# A nanobody against Spore-associated protein A

On Spore-associated protein A from Actinomycetes, the nanobody covers a surface of strands and loops where acidic side chains lie among tryptophans and smaller nonpolar residues.

Target: MPKTLVRGTAAVAGLALTMAVGTPVPATAASYGGQCGSGYGVVNEASVNGGTVFLTYNNSNGRNCVVVVRTDPGSAVNMDAALKRSDSTSWDTDPGDWTEYAGPVYADAAGHCVDWGGVVGDEWVLRNGTNCG

Starting binder: EVQLLESGGGEVQPGGSLRLSCAASGFTISDYSMSWYRQAPGKQREWVSTISRRGRTNYAESVKGRFTISRDNAKNTLYLQMSSLRAEDTAVYYCAKSESSSGSFSSSGKRYWGQGTLVTVKP

Structure prediction before any mutation:
């Protein structure tokens, strides 16, 4: 019986799934608030100190969208949201002094990988070559 | 050479209005996020308002409903319309340009500043 069944059965799946998903939400994490508009759903995210970068996708139009959302809205700080197709040399960006979020920014990237990231204050994150569908 | 020249400051009574202008040269203002900041004597420079490349605006809570940021792309000029002015609005007001433009991504928070224009709200 050369099945890997033993690996997955005993421990894990049922109990871990229900306990991890059902209850605790970290009070400090930023949530996506729909800033990209109708039809965009979150497909990836990246943490930065002070905020979260959300990568979204709209199946109806094949576009990606990025917003950077602060963990704790407040006085404006330097922020940016950035997105491009990985094979492009030109970013769509929204640099500025923002209280709650930067963006939305967009790319027509169906069937392409994307590069995306954001800035909150002095902190930043960049992801290259992701979400290639 | 990037240059920002503020004007329109002066003395005004409480409840009065002023419009500040920031004439920009060496760049196209619609390609950048533009901001107003102010600095009262003895205090740190504080953010007042921002307009994005796409025209999205945001305001400090202390000025919401009283101040309006705008721009005239044909004149390459940024404006701040101030109304219902109060003594606490007394400050030197600065125009600021972000370093990043459309088409590029930078982690720099660097700003380019004008020399400022003084607004004094008298009792």
């Amino acid at each position: 019986m050369p099945k890997t069944l033993v690996r997955g059965t005993a421990a894990v799946a049922g109990l871990a799934l229900t306990m991890a998903v059902g209850t605790p939400v970290p009070a400090t994490a930023a949530s996506y608030g729909g800033q990209c508009g109708s039809g965009y759903g979150v497909v990836n995210e990246a943490s930065v100190n002070g905020g979260t970068v959300f990568l979204t996708y709209n199946n109806s139009n094949g576009r990606n969208c990025v917003v950077v959302v602060r963990t704790d809205p407040g006085s404006a700080v330097n922020m940016d949201a950035a997105l491009k197709r990985s094979d492009s040399t030109s970013w769509d960006t929204d640099p500025g002094d923002w209280t709650e979020y930067a963006g939305p920014v967009y790319a027509d990237a169906a069937g392409h990988c994307v590069d995306w990231g954001g800035v909150v204050g002095d902190e930043w994150v960049l992801r290259n070559g992701t979400n290639c569908g | 050479e990037v240059q920002l020249l503020e004007s329109g400051g002066g003395e005004v009574q409480p409840g009065g209005s002023l419009r500040l202008s920031c004439a920009a040269s060496g760049f196209t203002i619609s390609d950048y996020s533009m901001s107003w900041y102010r600095q009262a004597p003895g205090k740190q420079r504080e953010w007042v308002s921002t307009i994005s490349r796409r025209g999205r605006t945001n305001y400090a809570e202390s000025v919401k409903g009283r101040f309006t940021i705008s721009r005239d792309n044909a004149k390459n000029t940024l404006y701040l319309q101030m109304s219902s002015l109060r003594a606490e609005d007394t400050a030197v007001y600065y125009c600021a340009k972000s370093e990043s433009s459309s088409g590029s991504f930078s982690s720099s928070g660097k700003r380019y500043w004008g020399q400022g224009t003084l607004v004094t709200v008298k009792p």

All structures and outcomes here are computed, with nothing measured in a laboratory. Each mutant carries replacements in the binder and is compared with the reference, the best design so far. Replacements are carried forward only where stated.

## R to Y at position 56, S to T at position 108

In CDR2, binder R56 forms a salt bridge with target D94, lies against W98 and Y101, and hydrogen-bonds to the Y101 and G103 backbones. In CDR3, S108 grazes target N78.

The predicted interface is far less stable, and no reliable pose emerges. Losing arginine's charge is a plausible cause, although the two replacements are not separated.

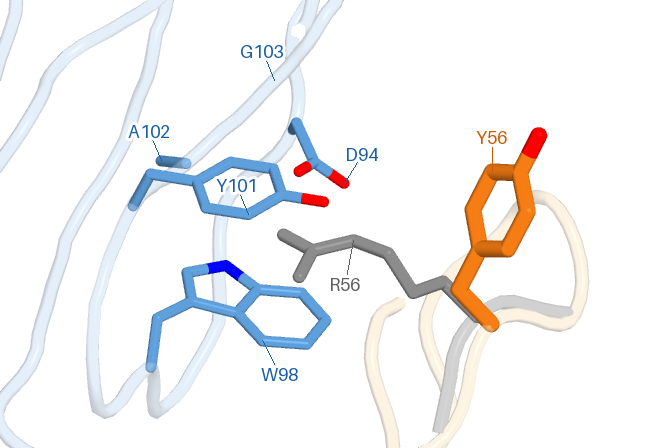
R (gray) to Y (orange) at position 56, overlaid on the reference pose, with target D94, W98 and Y101 in blue. Throughout, dashed lines are the polar contacts of just the one model drawn; the text follows the consensus of the predictions, so the two can differ.

## G to L at position 103

Binder G103, in CDR3, shares a backbone hydrogen bond with target W91. Introducing leucine is expected to lower binding sharply. The binder has no dependable placement, perhaps because leucine crowds this close approach.

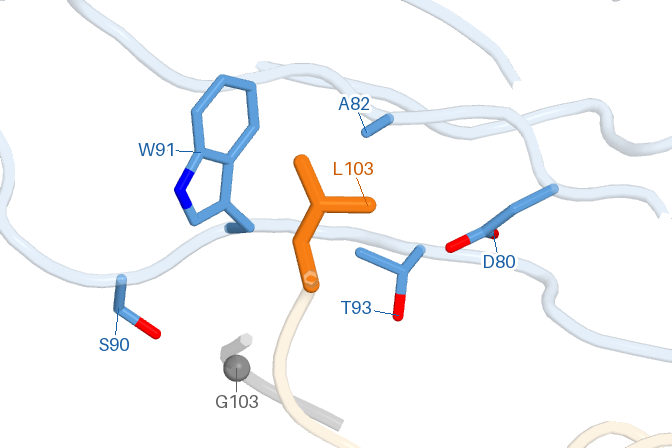
G to L at position 103, overlaid on the reference pose near target W91 and T93.

## R to W at position 56, F to A at position 105

Binder R56 pairs with target D94, while F105 in CDR3 rests against target D80, A82, W91, G118, V119 and L126. Relative to the reference, the modelled association is much weaker. No convincing pose remains, and the lost charge, the lost phenyl ring or both could be responsible.

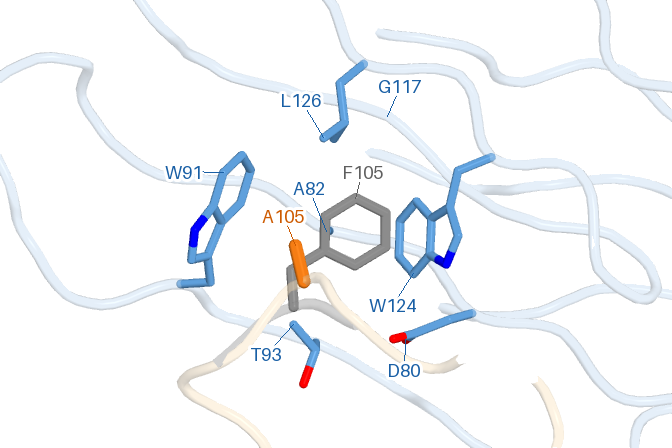
F to A at position 105, with target D80, A82, W91 and L126.

## N to S at position 58

Binder N58, in CDR2, touches target W98 and hydrogen-bonds to T99. The mutant's predicted affinity is similar to the reference's. Serine keeps the tryptophan contact without the hydrogen bond, suggesting that this bond contributes little.

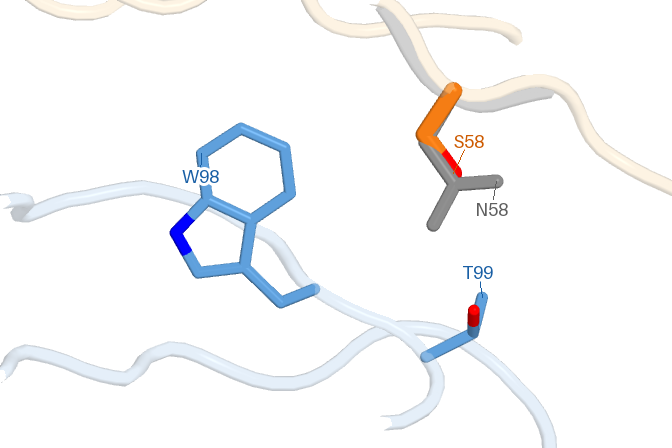
N to S at position 58, with target W98 and T99.

## S to F at position 100

Binder S100, in CDR3, sits against target P95. Phenylalanine is predicted to disfavor complex formation. The ring finds no lasting contact, the pose shifts, and binder T50 loses its bond to the target D97 backbone. The site may be too tight for a ring.

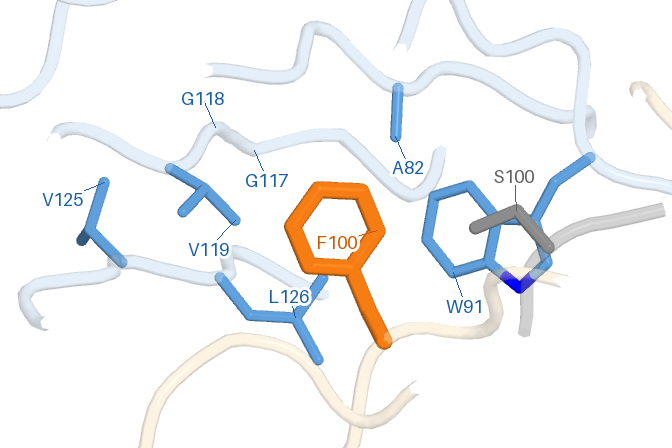
S to F at position 100, with the reference overlaid on the mutant pose near target W91, V119 and L126.

## G to V at position 103

Binder G103 pairs backbone to backbone with target W91. With valine, the modelled interface is about as stable as before. Valine makes no persistent contact, but binder S101 gains hydrogen bonds and packing with target D80, which binder F105 no longer touches. This rearrangement may provide compensation unavailable with the longer leucine.

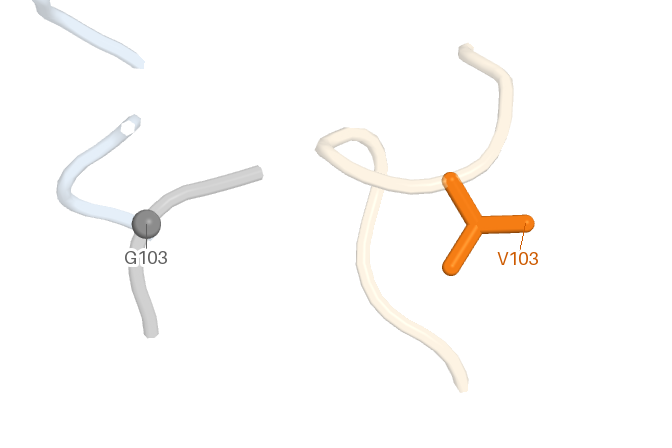
G to V at position 103, with the reference overlaid on the mutant pose.

## R to F at position 56

Binder R56 links target D94, W98, Y101 and G103. Introducing phenylalanine alone is expected to lower binding greatly. As in the tyrosine and tryptophan mutants, no trustworthy pose appears. A ring apparently cannot substitute for the guanidinium group's charge and multiple hydrogen bonds.

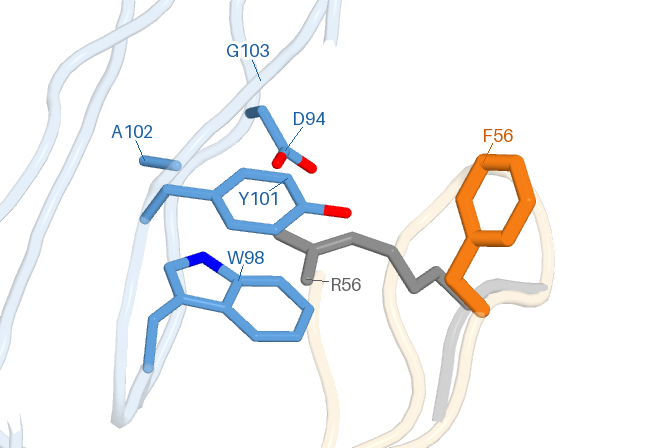
R to F at position 56, overlaid on the reference pose near target D94, W98 and Y101.

## S to I at position 104

Binder S104, in CDR3, hydrogen-bonds through its backbone to target T93. Compared with the reference, the computed association is far weaker. The pose is unresolved, possibly because a larger side chain disturbs the loop shape that presents this backbone.

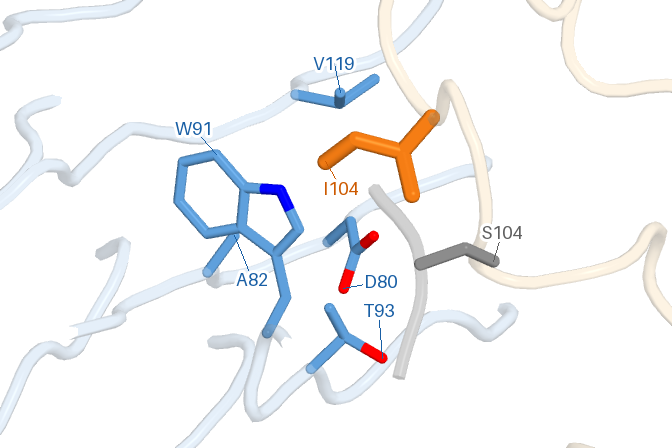
S to I at position 104, overlaid on the reference pose near target D80, W91 and T93.

## S to D at position 106, R to K at position 111

In CDR3, binder S106 brushes target D80 and V119, while R111 hydrogen-bonds to target N78 and forms a salt bridge with D97. This mutant's predicted affinity is lower.

Lysine keeps the salt bridge but loses the hydrogen bond, and the new aspartate grazes target D80. Either the missing bond or repulsion between the acids could account for the decline.

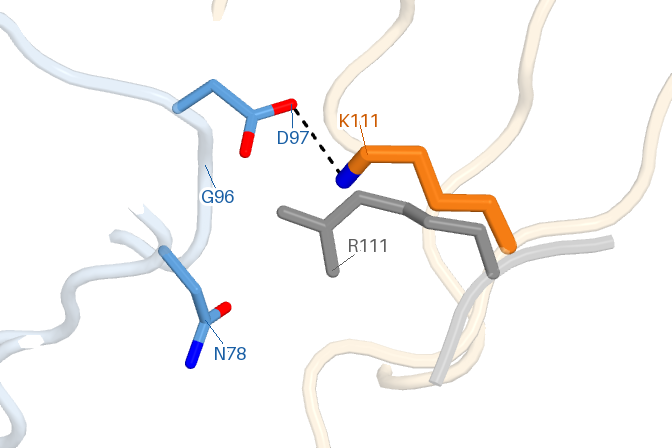
R to K at position 111, with target N78 and D97.

## T to K at position 50

Binder T50, in CDR2, bonds to the target D97 backbone and lies against W98. Lysine is predicted to disfavor complex formation strongly. No credible pose results, suggesting that the long side chain does not fit, despite the acid nearby.

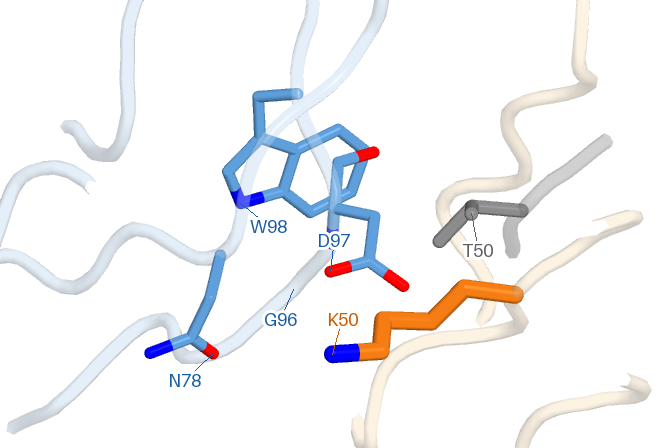
T to K at position 50, with target D97 and W98.

## S to V at position 33

Binder S33, in CDR1, hydrogen-bonds to the target P95 backbone. After this replacement, the computed interface is less stable. Valine touches target D94, P95 and W98, but the serine bond disappears, as does that from binder T50 to the target D97 backbone. The added packing seems not to repay these losses.

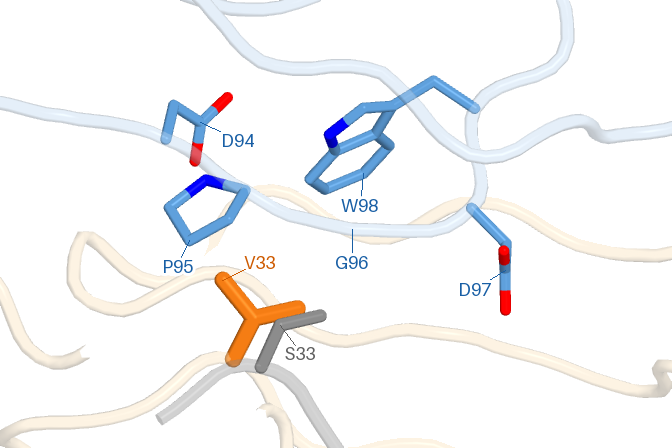
S to V at position 33, with target D94, P95 and W98.

## S to F at position 104

Binder S104 meets target T93 through its own backbone. Introducing phenylalanine is expected to reduce binding steeply. As with isoleucine, the placement is uncertain, which suggests that the position tolerates hydrophobic bulk poorly.

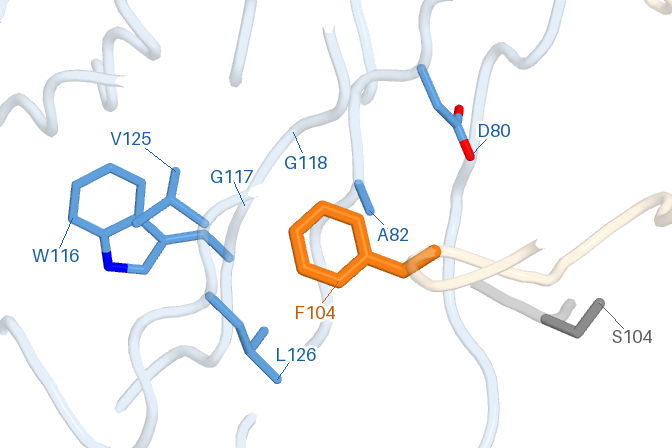
S to F at position 104, overlaid on the reference pose near target D80, A82 and L126.

## G to P at position 109

Binder G109, in CDR3, only skims target N78. Relative to the reference, proline greatly weakens the predicted association. No reliable pose emerges. So slight a contact does not explain this, but proline may forbid a backbone conformation that the loop needs.

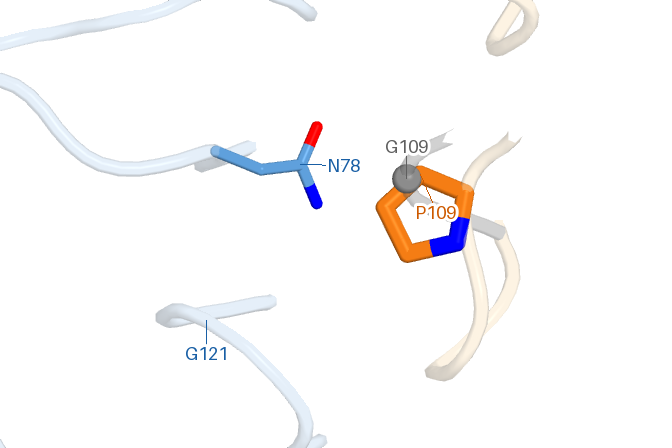
G to P at position 109, with target N78 and G121.

## S to P at position 101

The backbone of binder S101, in CDR3, hydrogen-bonds to target T93. The mutant's predicted affinity is higher, and it becomes the reference. Proline loses that bond and merely brushes the threonine, so contacts do not explain the gain. It may stiffen the loop in a suitable shape.

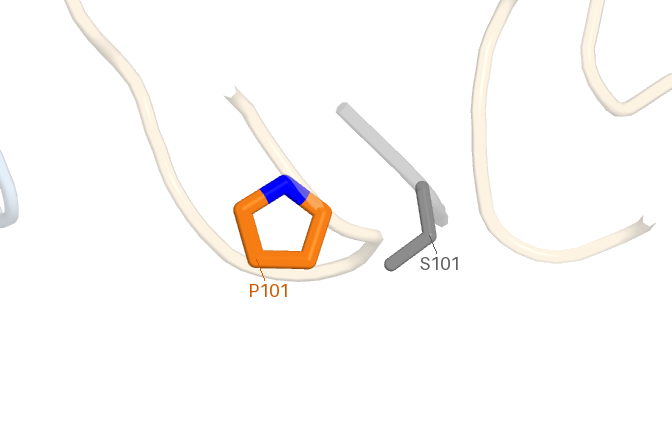
S to P at position 101.

## R to K at position 54

Binder R54, in CDR2, forms a salt bridge with target D92 and bonds to the P104 backbone. Lysine is predicted to favor complex formation, and it joins P101 in the reference. The salt bridge persists while the backbone bond is absent in this mutant, leaving the improvement unexplained by contacts.

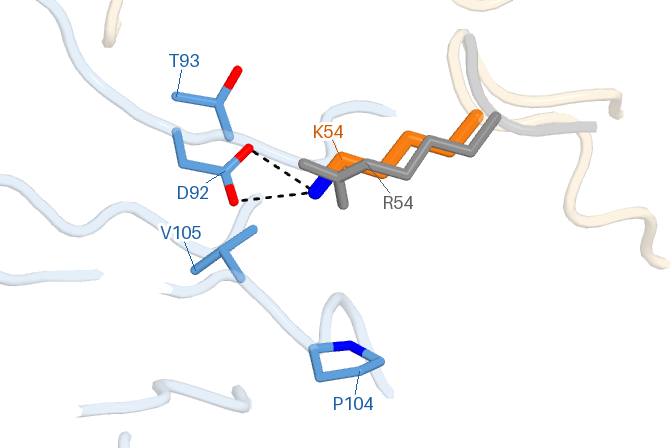
R to K at position 54, with target D92 and P104.

## S to F at position 98, S to V at position 107

In CDR3, binder S98 has no consistent target contact, and S107 leans on target W124. With both replacements, the modelled interface is more stable, and both are kept.

Phenylalanine covers target P95 and G96, while valine reaches target V119 as well as W124. Binder T50 moves its bond from the backbone to the side chain of target D97, and binder F105 trades target G118 for T93. Added nonpolar packing probably helps, though neither replacement can be credited alone.

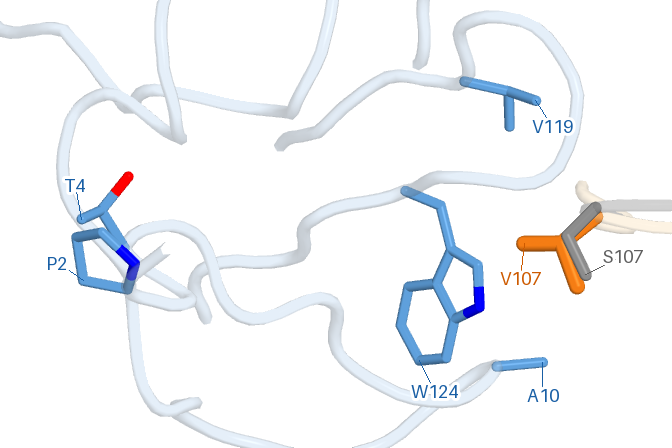
S to V at position 107, with target V119 and W124.

## The resulting design

The best design combines P101, K54, F98 and V107. It is predicted to bind far better than the starting binder, with a confidently modelled interface in which binder K54 also reaches the target P104 backbone.

Final binder: EVQLLESGGGEVQPGGSLRLSCAASGFTISDYSMSWYRQAPGKQREWVSTISRKGRTNYAESVKGRFTISRDNAKNTLYLQMSSLRAEDTAVYYCAKFESPSGSFSVSGKRYWGQGTLVTVKP

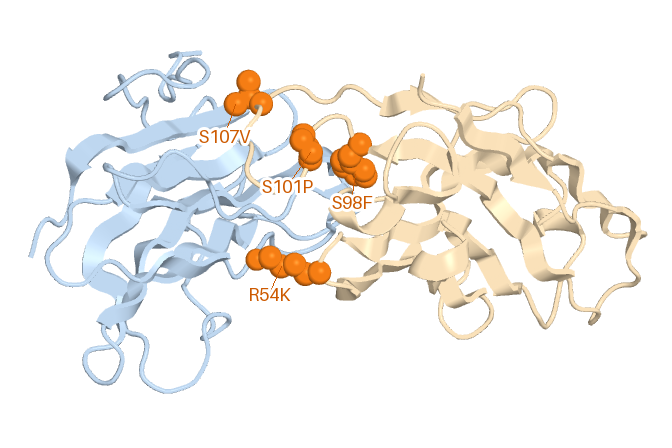
The final complex, with the target pale blue, the binder pale orange and the replaced side chains as orange spheres.

## What the target wants from a binder

The predictions favor positive binder side chains opposite the target's acids: lysine at 54 for D92, arginine at 56 for D94 and, less certainly, arginine at 111 for D97. They also favor small hydroxyl residues at binder positions 33 and 50. Binder S35 and Y37 bond to target D97 and binder W47 rests against it, though these three are untested. Position 58 accepts asparagine or serine.

In CDR3, the favored design has proline at 101 and nonpolar side chains facing the target: phenylalanine at 98 over P95, phenylalanine at 105 beside W91, and valine at 107 against V119 and W124. Apart from their contacts, support for these three comes only from paired replacements.

The predictions argue against aromatic rings at binder positions 56 and 100, valine at 33, lysine at 50, leucine at 103, hydrophobic bulk at 104 and proline at 109. Nonpolar surface appears most useful where it extends the interface while sparing the charged and hydrogen-bonded contacts around target D94 and D97.